# Designing a nanobody against YigI

The target is the medium/long-chain acyl-CoA thioesterase YigI from Acidobacteriota.

Target sequence: MPFEHKLNLRVARKHSDGVTVHFALRPEYLNLTGVLHGGVTASIADEAAWHAIENRFGYGARKSTTTEMKVNYLRPIGGKKVIARAYLLRAGATLCVSRVDIYDDRKNLSAIAIVTYMLL

Starting nanobody (both chains numbered sequentially): QVQLVESGGGLVQAGGSLRLSCAVSGRTSSLAAYGWFRQAPGKEREFVATITEIGGLTLYADSVKGRFTISRDTAKNMVFLQMNSLKIEDTALYYCAVFDPPPITDDDDGESKKYWGQGTQVTVSS

All structures and changes in binding described here are computed, not measured.

## I104->Y/D106->E

Q: What comes of enlarging these two residues in the binder's CDR3?

A: The pair is predicted to be tolerated, with little change, so the starting design remains the parent. Y104 keeps isoleucine's packing against target Y103 and K107, reaches target I83, and hydrogen-bonds to the Y103 backbone. E106, still acidic, preserves the salt bridge to target K107.

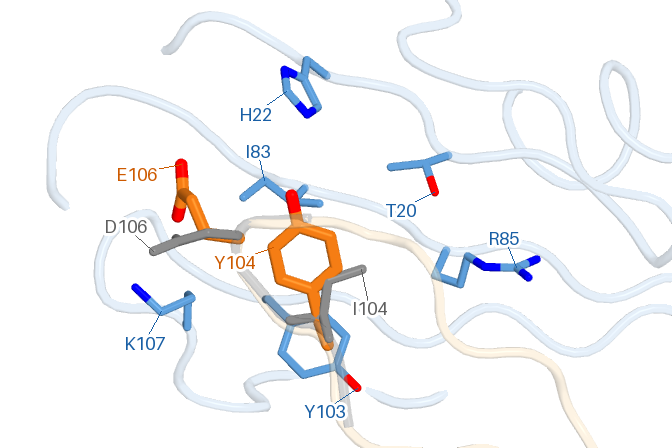
I104->Y/D106->E near target I83, Y103 and K107, with old side chains gray, new ones orange and target residues blue. Throughout, dashed lines are the polar contacts of just the one model drawn; the discussion ignores those that don't recur across predictions.

## I104->Y/K114->R

Q: What if that tyrosine comes with an arginine later in CDR3?

A: This candidate is a better predicted binder and becomes the parent. Y104 again reaches target I83. Lysine 114 hydrogen-bonded to the backbone of target L89; arginine's broader head also bonds to the L88 backbone, and the residue packs against L89. Binder D108 gains a hydrogen bond to target H15. Since Y104 brought no gain alongside E106, arginine may be the difference, though neither is tested alone.

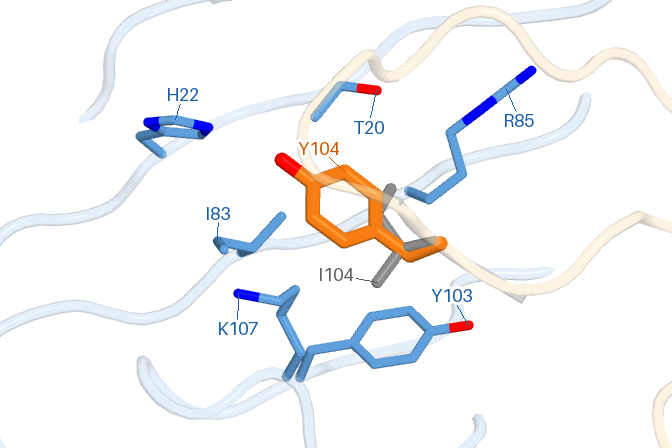
I104->Y beside target I83, Y103 and K107.

## L59->I/P101->K

Q: How does a branched isoleucine after CDR2 fare with a lysine in CDR3?

A: The candidate ranks far worse and is discarded. L59 lay against target E68 and I114, and P101 against target Y87. No reliable arrangement of the new complex emerges, so the cause is uncertain, but lysine may sit poorly near the positive target R99.

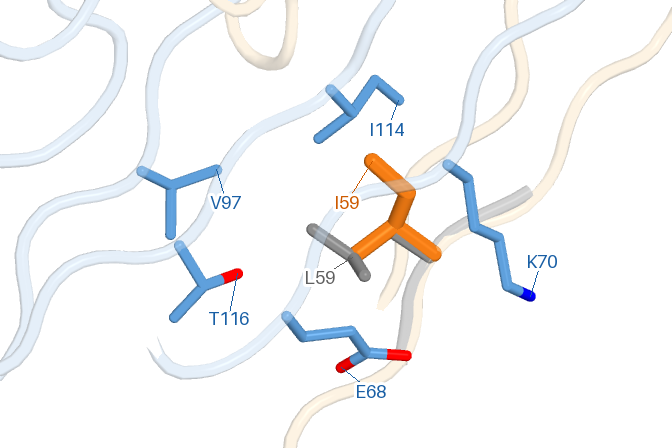
L59->I, overlaid on the parent's pose, near target E68, K70 and I114.

## A32->K/D108->S

Q: What follows from adding a positive charge to CDR1 and removing a negative one from CDR3?

A: By the model, binding becomes much less likely, and the parent stays. A32 only grazed target R99, which might repel a lysine. D108 hydrogen-bonded to target H15 and T20, and held R13 through packing and a backbone bond. Serine may be too short to substitute, but the candidate's placement is too uncertain to tell.

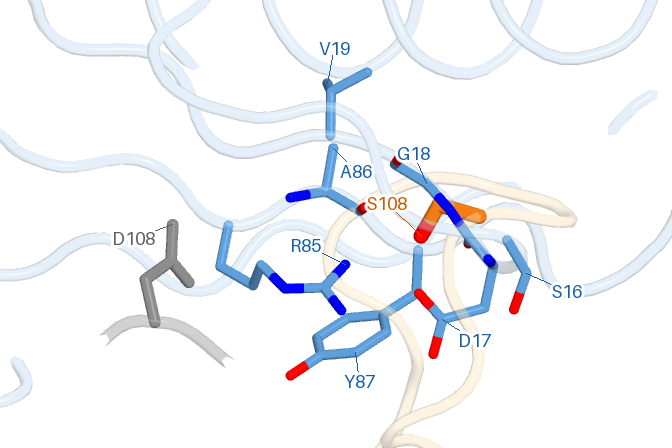
D108->S, overlaid on the parent's pose, with target S16, D17, R85 and Y87.

## L57->T/D106->N

Q: What do small, neutral polar residues do at these CDR2 and CDR3 sites?

A: Together they are predicted to be severely damaging and are dropped. L57 covered target K70, I112, A113 and I114, a largely nonpolar patch that threonine would probably fill less well. Asparagine cannot form D106's salt bridge to target K107. The new contacts cannot be modelled reliably.

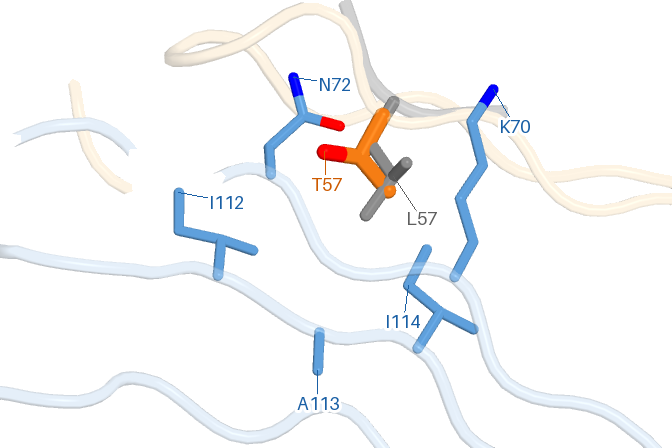
L57->T near target K70, I112, A113 and I114.

## P101->W/D107->S

Q: How does CDR3 respond to a tryptophan and a serine?

A: A far weaker binder is expected, so the parent is retained. P101 rested on target Y87, and D107 made a backbone hydrogen bond with target R13. Tryptophan's bulk or the lost charge could disturb the loop, but no dependable pose is available to decide.

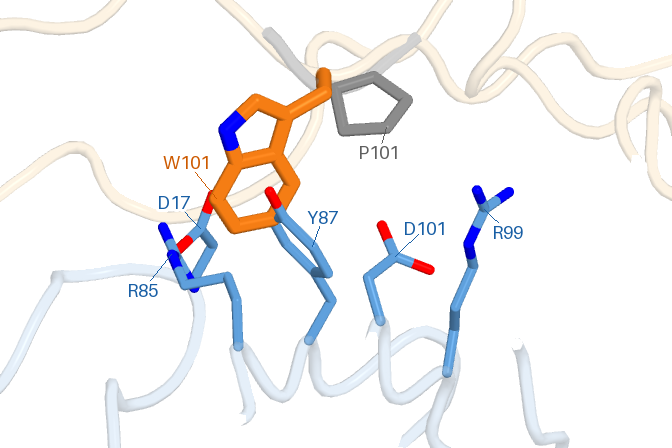
P101->W, overlaid on the parent's pose, near target Y87, R99 and D101.

## D106->E/E111->P

Q: What happens when a longer acid is paired with a proline in CDR3?

A: The candidate ranks much worse and is set aside. Its pose is unresolved. In the parent, D106 pairs with target K107, while E111 hydrogen-bonds to target S16 and lies against the like-charged D17. E106 was tolerated earlier, so suspicion falls on proline restricting the backbone.

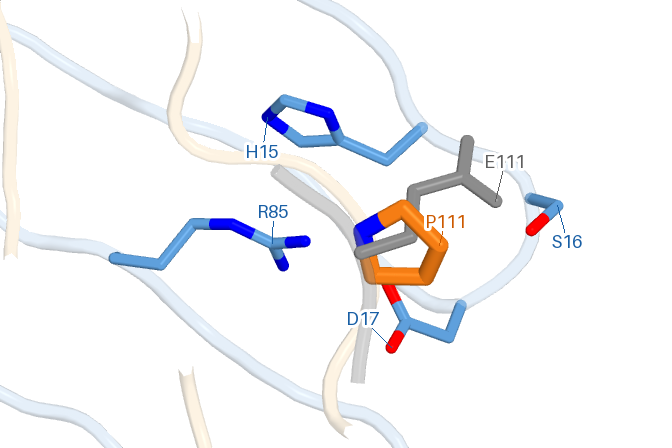
E111->P beside target H15, S16 and D17.

## P102->W/E111->Y

Q: What is the effect of these two aromatic replacements in CDR3?

A: They yield a far poorer predicted binder and are not kept. P102 only brushed target Y87, while E111 contacted target S16 and D17. The model cannot place the candidate with confidence. Losing proline's rigidity or adding bulky rings might reshape the loop.

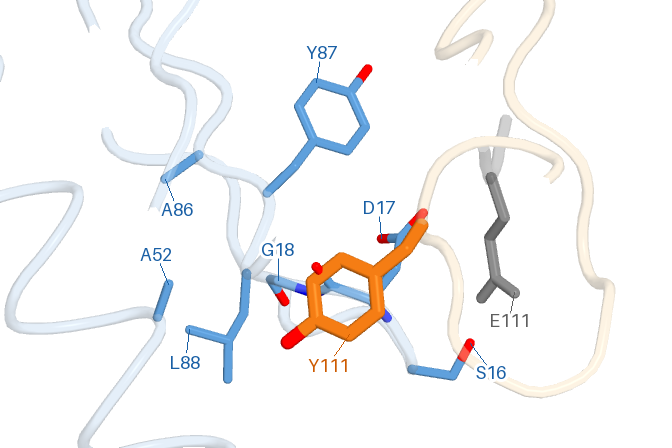
E111->Y, overlaid on the parent's pose, with target S16, D17 and Y87.

## P102->F/S112->G

Q: How does CDR3 take a phenylalanine together with a glycine?

A: The predicted damage is large, and the parent stands. S112 hydrogen-bonded to target D17 through both backbone and side chain, and packed against target Y87. Glycine has no side chain to offer, though the docking is too uncertain to show what changes. This second setback involving P102 hints that proline shapes the loop despite its marginal contact.

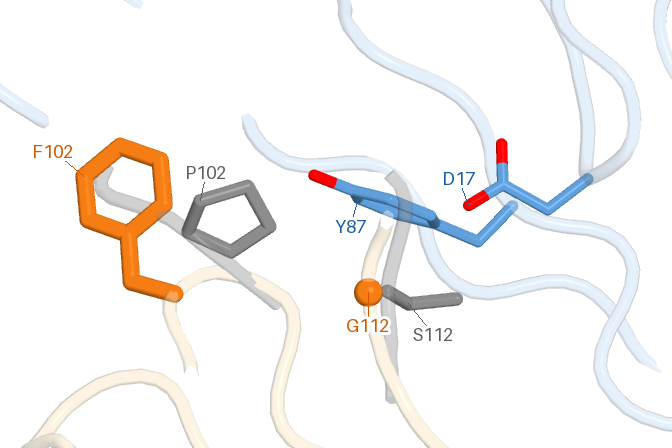
P102->F/S112->G, overlaid on the parent's pose, near target D17 and Y87.

## T50->I/T58->Q

Q: What results from replacing these two threonines in the CDR2 region?

A: The candidate is expected to be a much stronger binder and becomes the parent. Position 50 still packs against target I114, and position 58 keeps its backbone hydrogen bond to target K70, while binder F99 loses its packing on target Y87 and R99. These contacts do not explain the gain. Isoleucine plausibly suits the nonpolar target I114 better than threonine, but either replacement could be responsible.

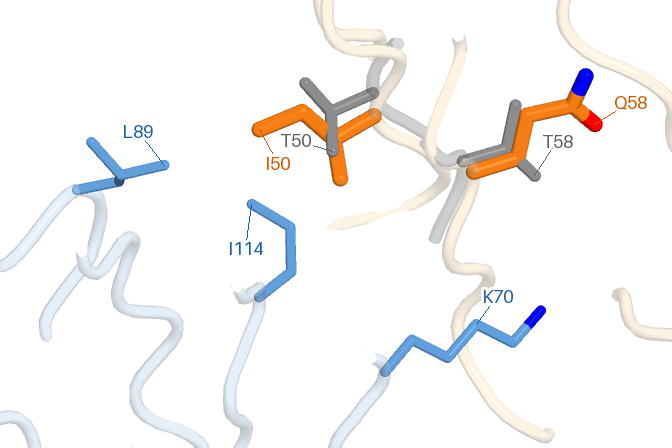
T50->I/T58->Q with target K70, L89 and I114.

## Y104->E/D107->N

Q: What if an acidic group moves from position 107 to 104 in CDR3?

A: Binding is far less likely by the model, so the parent is unchanged. E104 still touches target Y103 but loses the ring's packing on I83 and K107. N107 and its neighbour D108 both lose their backbone bonds to target R13. A new backbone bond from binder T105 to target K107 apparently cannot compensate.

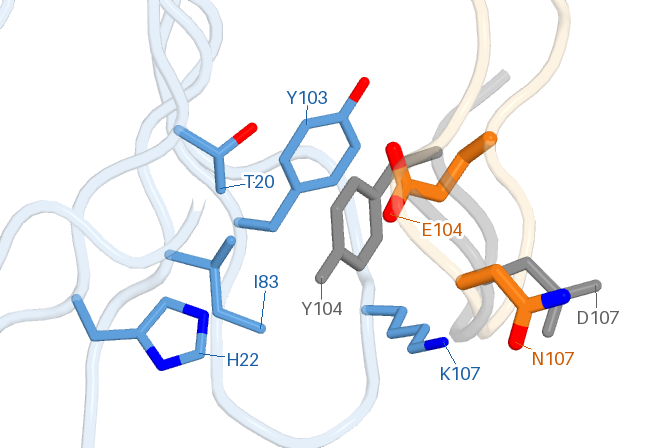
Y104->E/D107->N near target I83, Y103 and K107.

## F99->L/R114->I

Q: How do aliphatic side chains fare near the two ends of CDR3?

A: This pair ranks far worse and is rejected. L99 packs against target L89 as phenylalanine did. Isoleucine 114, however, cannot make arginine's hydrogen bonds to the target L88 and L89 backbone, and scarcely reaches L89. That is the visible loss, although the smaller residue at 99 may also contribute.

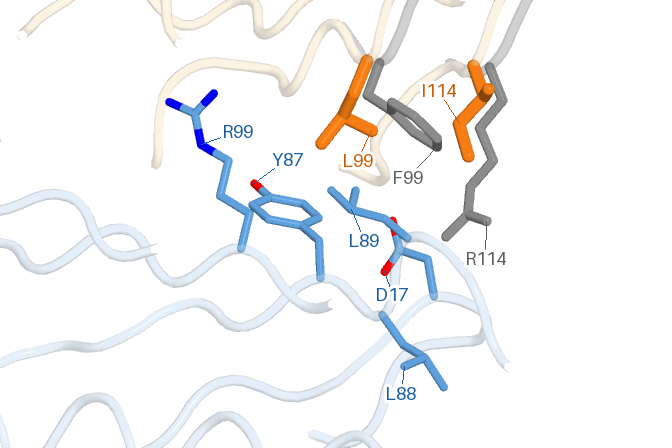
F99->L/R114->I beside target Y87, L88 and L89.

## S112->G/R114->Q

Q: What do glycine and glutamine do late in CDR3?

A: They are predicted to be tolerated, with no clear gain, and are not carried forward. G112 keeps the backbone bond to target D17 but gives up packing on target Y87, which binder P102 now contacts. Q114 retains a hydrogen bond to the target L89 backbone, suggesting that a neutral donor can serve. Glycine's acceptability here points toward P102->F in the earlier pairing, though the parent differed.

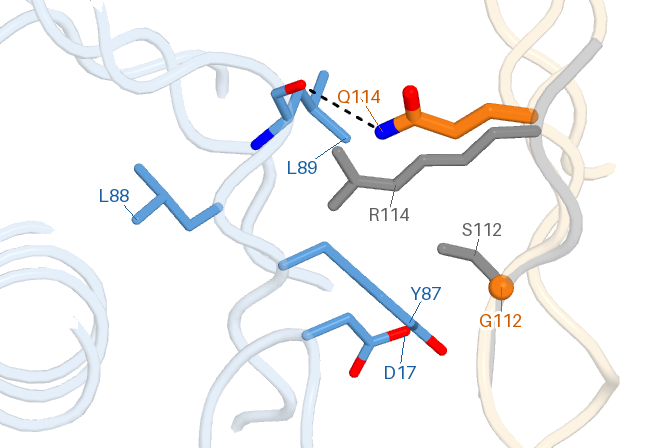
S112->G/R114->Q with target D17, Y87, L88 and L89.

## P101->Y/E111->V

Q: What comes of placing tyrosine and valine in CDR3?

A: The candidate ranks about level with the parent, which stays. Y101 packs against target R99 as well as Y87, so an aromatic ring can fit here. V111 loses the hydrogen bonds to target S16 but keeps touching D17 without the charge repulsion. Binder E44 loses its contacts with target G92 and A93. Gains and losses may cancel.

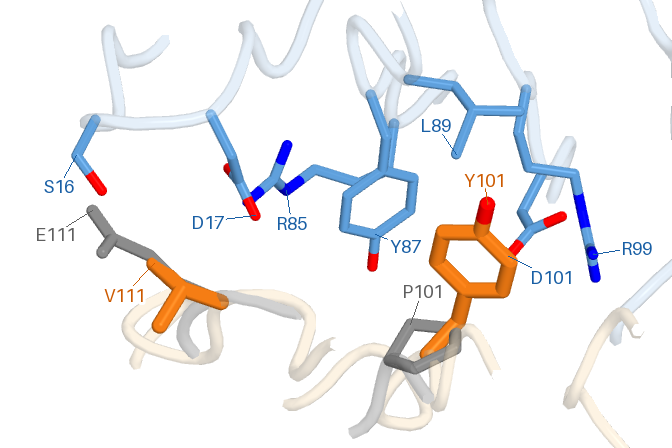
P101->Y/E111->V near target S16, D17, Y87 and R99.

## D106->R/D107->G

Q: What happens when these adjacent CDR3 aspartates become arginine and glycine?

A: The result is a much poorer predicted binder and is discarded. D106's salt bridge to target K107 disappears, and R106, now like-charged, finds no stable partner. G107 loses the backbone bond to target R13, and binder D108 lets go of target R13 and H15, although binder D109 now touches H15. The loop's acidity probably suits this basic surface.

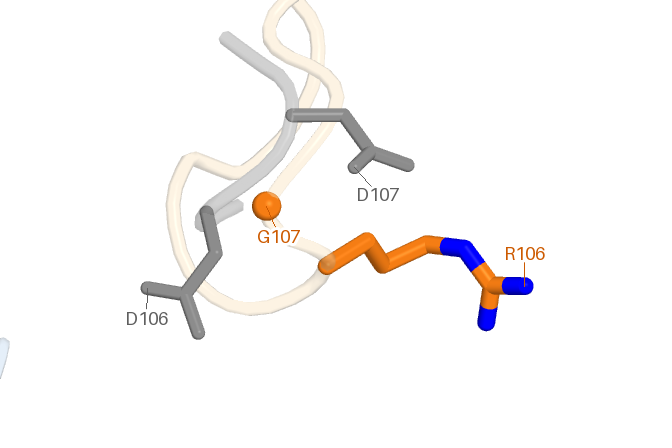
D106->R/D107->G, with the old binder overlaid on the new pose and no target residue close enough to draw.

## G55->Y/D108->L

Q: How does a tyrosine in CDR2 combine with a leucine in CDR3?

A: A far weaker binder is expected, and neither replacement is kept. G55 made a backbone hydrogen bond with target N72, perhaps in a conformation that favors glycine. Leucine cannot reproduce D108's side-chain bonds to target H15 and T20. With no trustworthy pose, both explanations remain tentative.

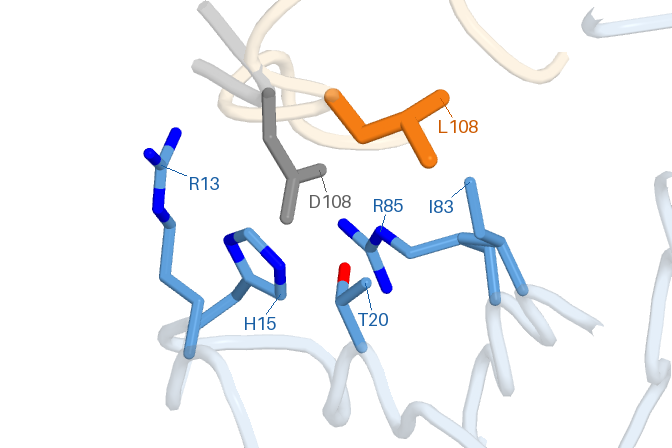
D108->L near target R13, H15 and T20.

## L59->Y/F99->H

Q: What do polar rings do at the end of CDR2 and the start of CDR3?

A: The pair is predicted to be advantageous and becomes the parent. Y59 keeps leucine's packing on target E68 and I114, extends it to M69 and K70, and hydrogen-bonds to T116 and the E68 backbone. H99 keeps phenylalanine's contact with target L89, adds packing on Y87 and R99, and hydrogen-bonds to R99. Minor shifts elsewhere include binder I54 reaching target L109. Both rings seem to suit mixed polar and nonpolar surfaces, but their contributions cannot be separated.

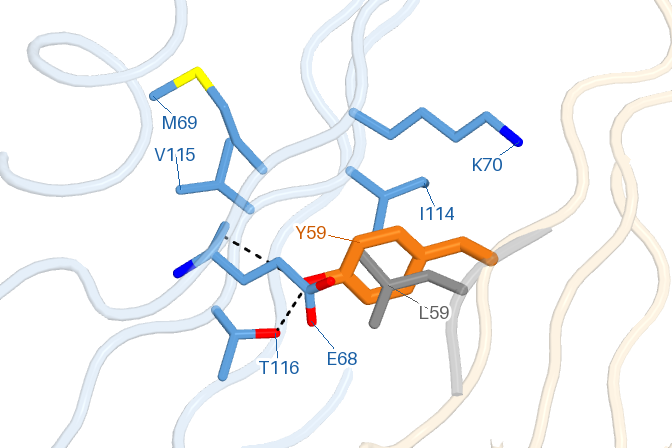
L59->Y against target E68, M69, K70, I114 and T116.

## I54->L/R114->Y

Q: What follows from leucine in CDR2 and tyrosine in CDR3?

A: Predicted binding is essentially unchanged, so the parent remains. L54 keeps contact with target L74 but loses L109 and I112. Y114 trades arginine's bonds to the target L88 and L89 backbone for packing and a hydrogen bond with target D17. Binder G110, E111 and S112 also lose hydrogen bonds, so the contacts do not readily explain the level result.

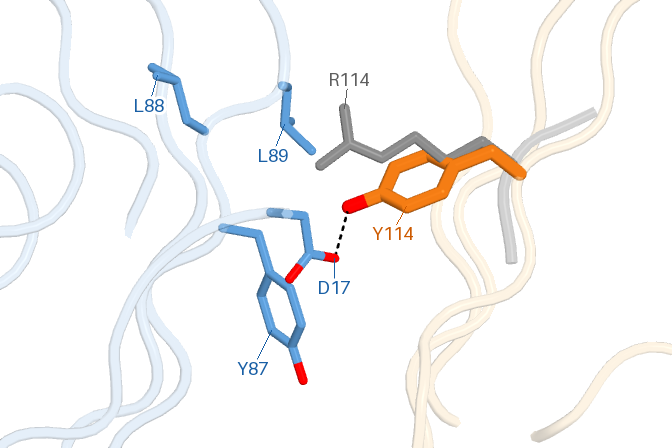
R114->Y with target D17, Y87, L88 and L89.

## The resulting design

The best design carries T50->I/T58->Q/L59->Y/F99->H/I104->Y/K114->R. It ranks far better than the start, and its interface is predicted with confidence.

Final sequence: QVQLVESGGGLVQAGGSLRLSCAVSGRTSSLAAYGWFRQAPGKEREFVAIITEIGGLQYYADSVKGRFTISRDTAKNMVFLQMNSLKIEDTALYYCAVHDPPPYTDDDDGESKRYWGQGTQVTVSS

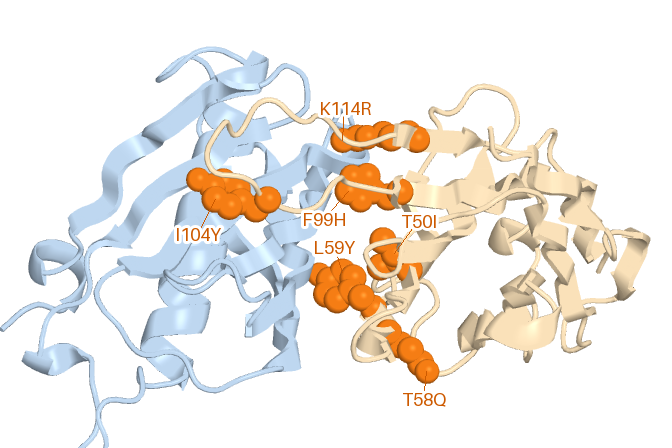
The final complex, with the target pale blue, the binder pale orange and side chains that differ from the start as orange spheres.

## What YigI wants from a binder

Around target I114, the predictions favor nonpolar packing from binder I50 and L57, with Y59 adding hydrogen bonds at the polar margin. G55 and Q58 hold target N72 and K70 through the backbone. In the framework, whose contacts were not varied, E44 and K65 form salt bridges with target R90 and E68, while F37 and F47 pack against R90 and V97.

In CDR3, the predictions favor H99 against target Y87, L89 and R99, and accommodate tyrosine at 104. They favor an acid at 106 facing target K107, and aspartates at 107 and 108 near target R13. Binder position 114 appears to need a hydrogen-bond donor: arginine is retained, while glutamine and tyrosine are tolerated.

The predictions argue against removing the acids at binder 106–108, replacing P102 with a large ring, introducing proline at 111, or using isoleucine at 114. Lysine at 32 or 101, threonine at 57 and tyrosine at 55 also warrant caution. Every candidate carries two replacements, so these preferences for individual positions remain inferences.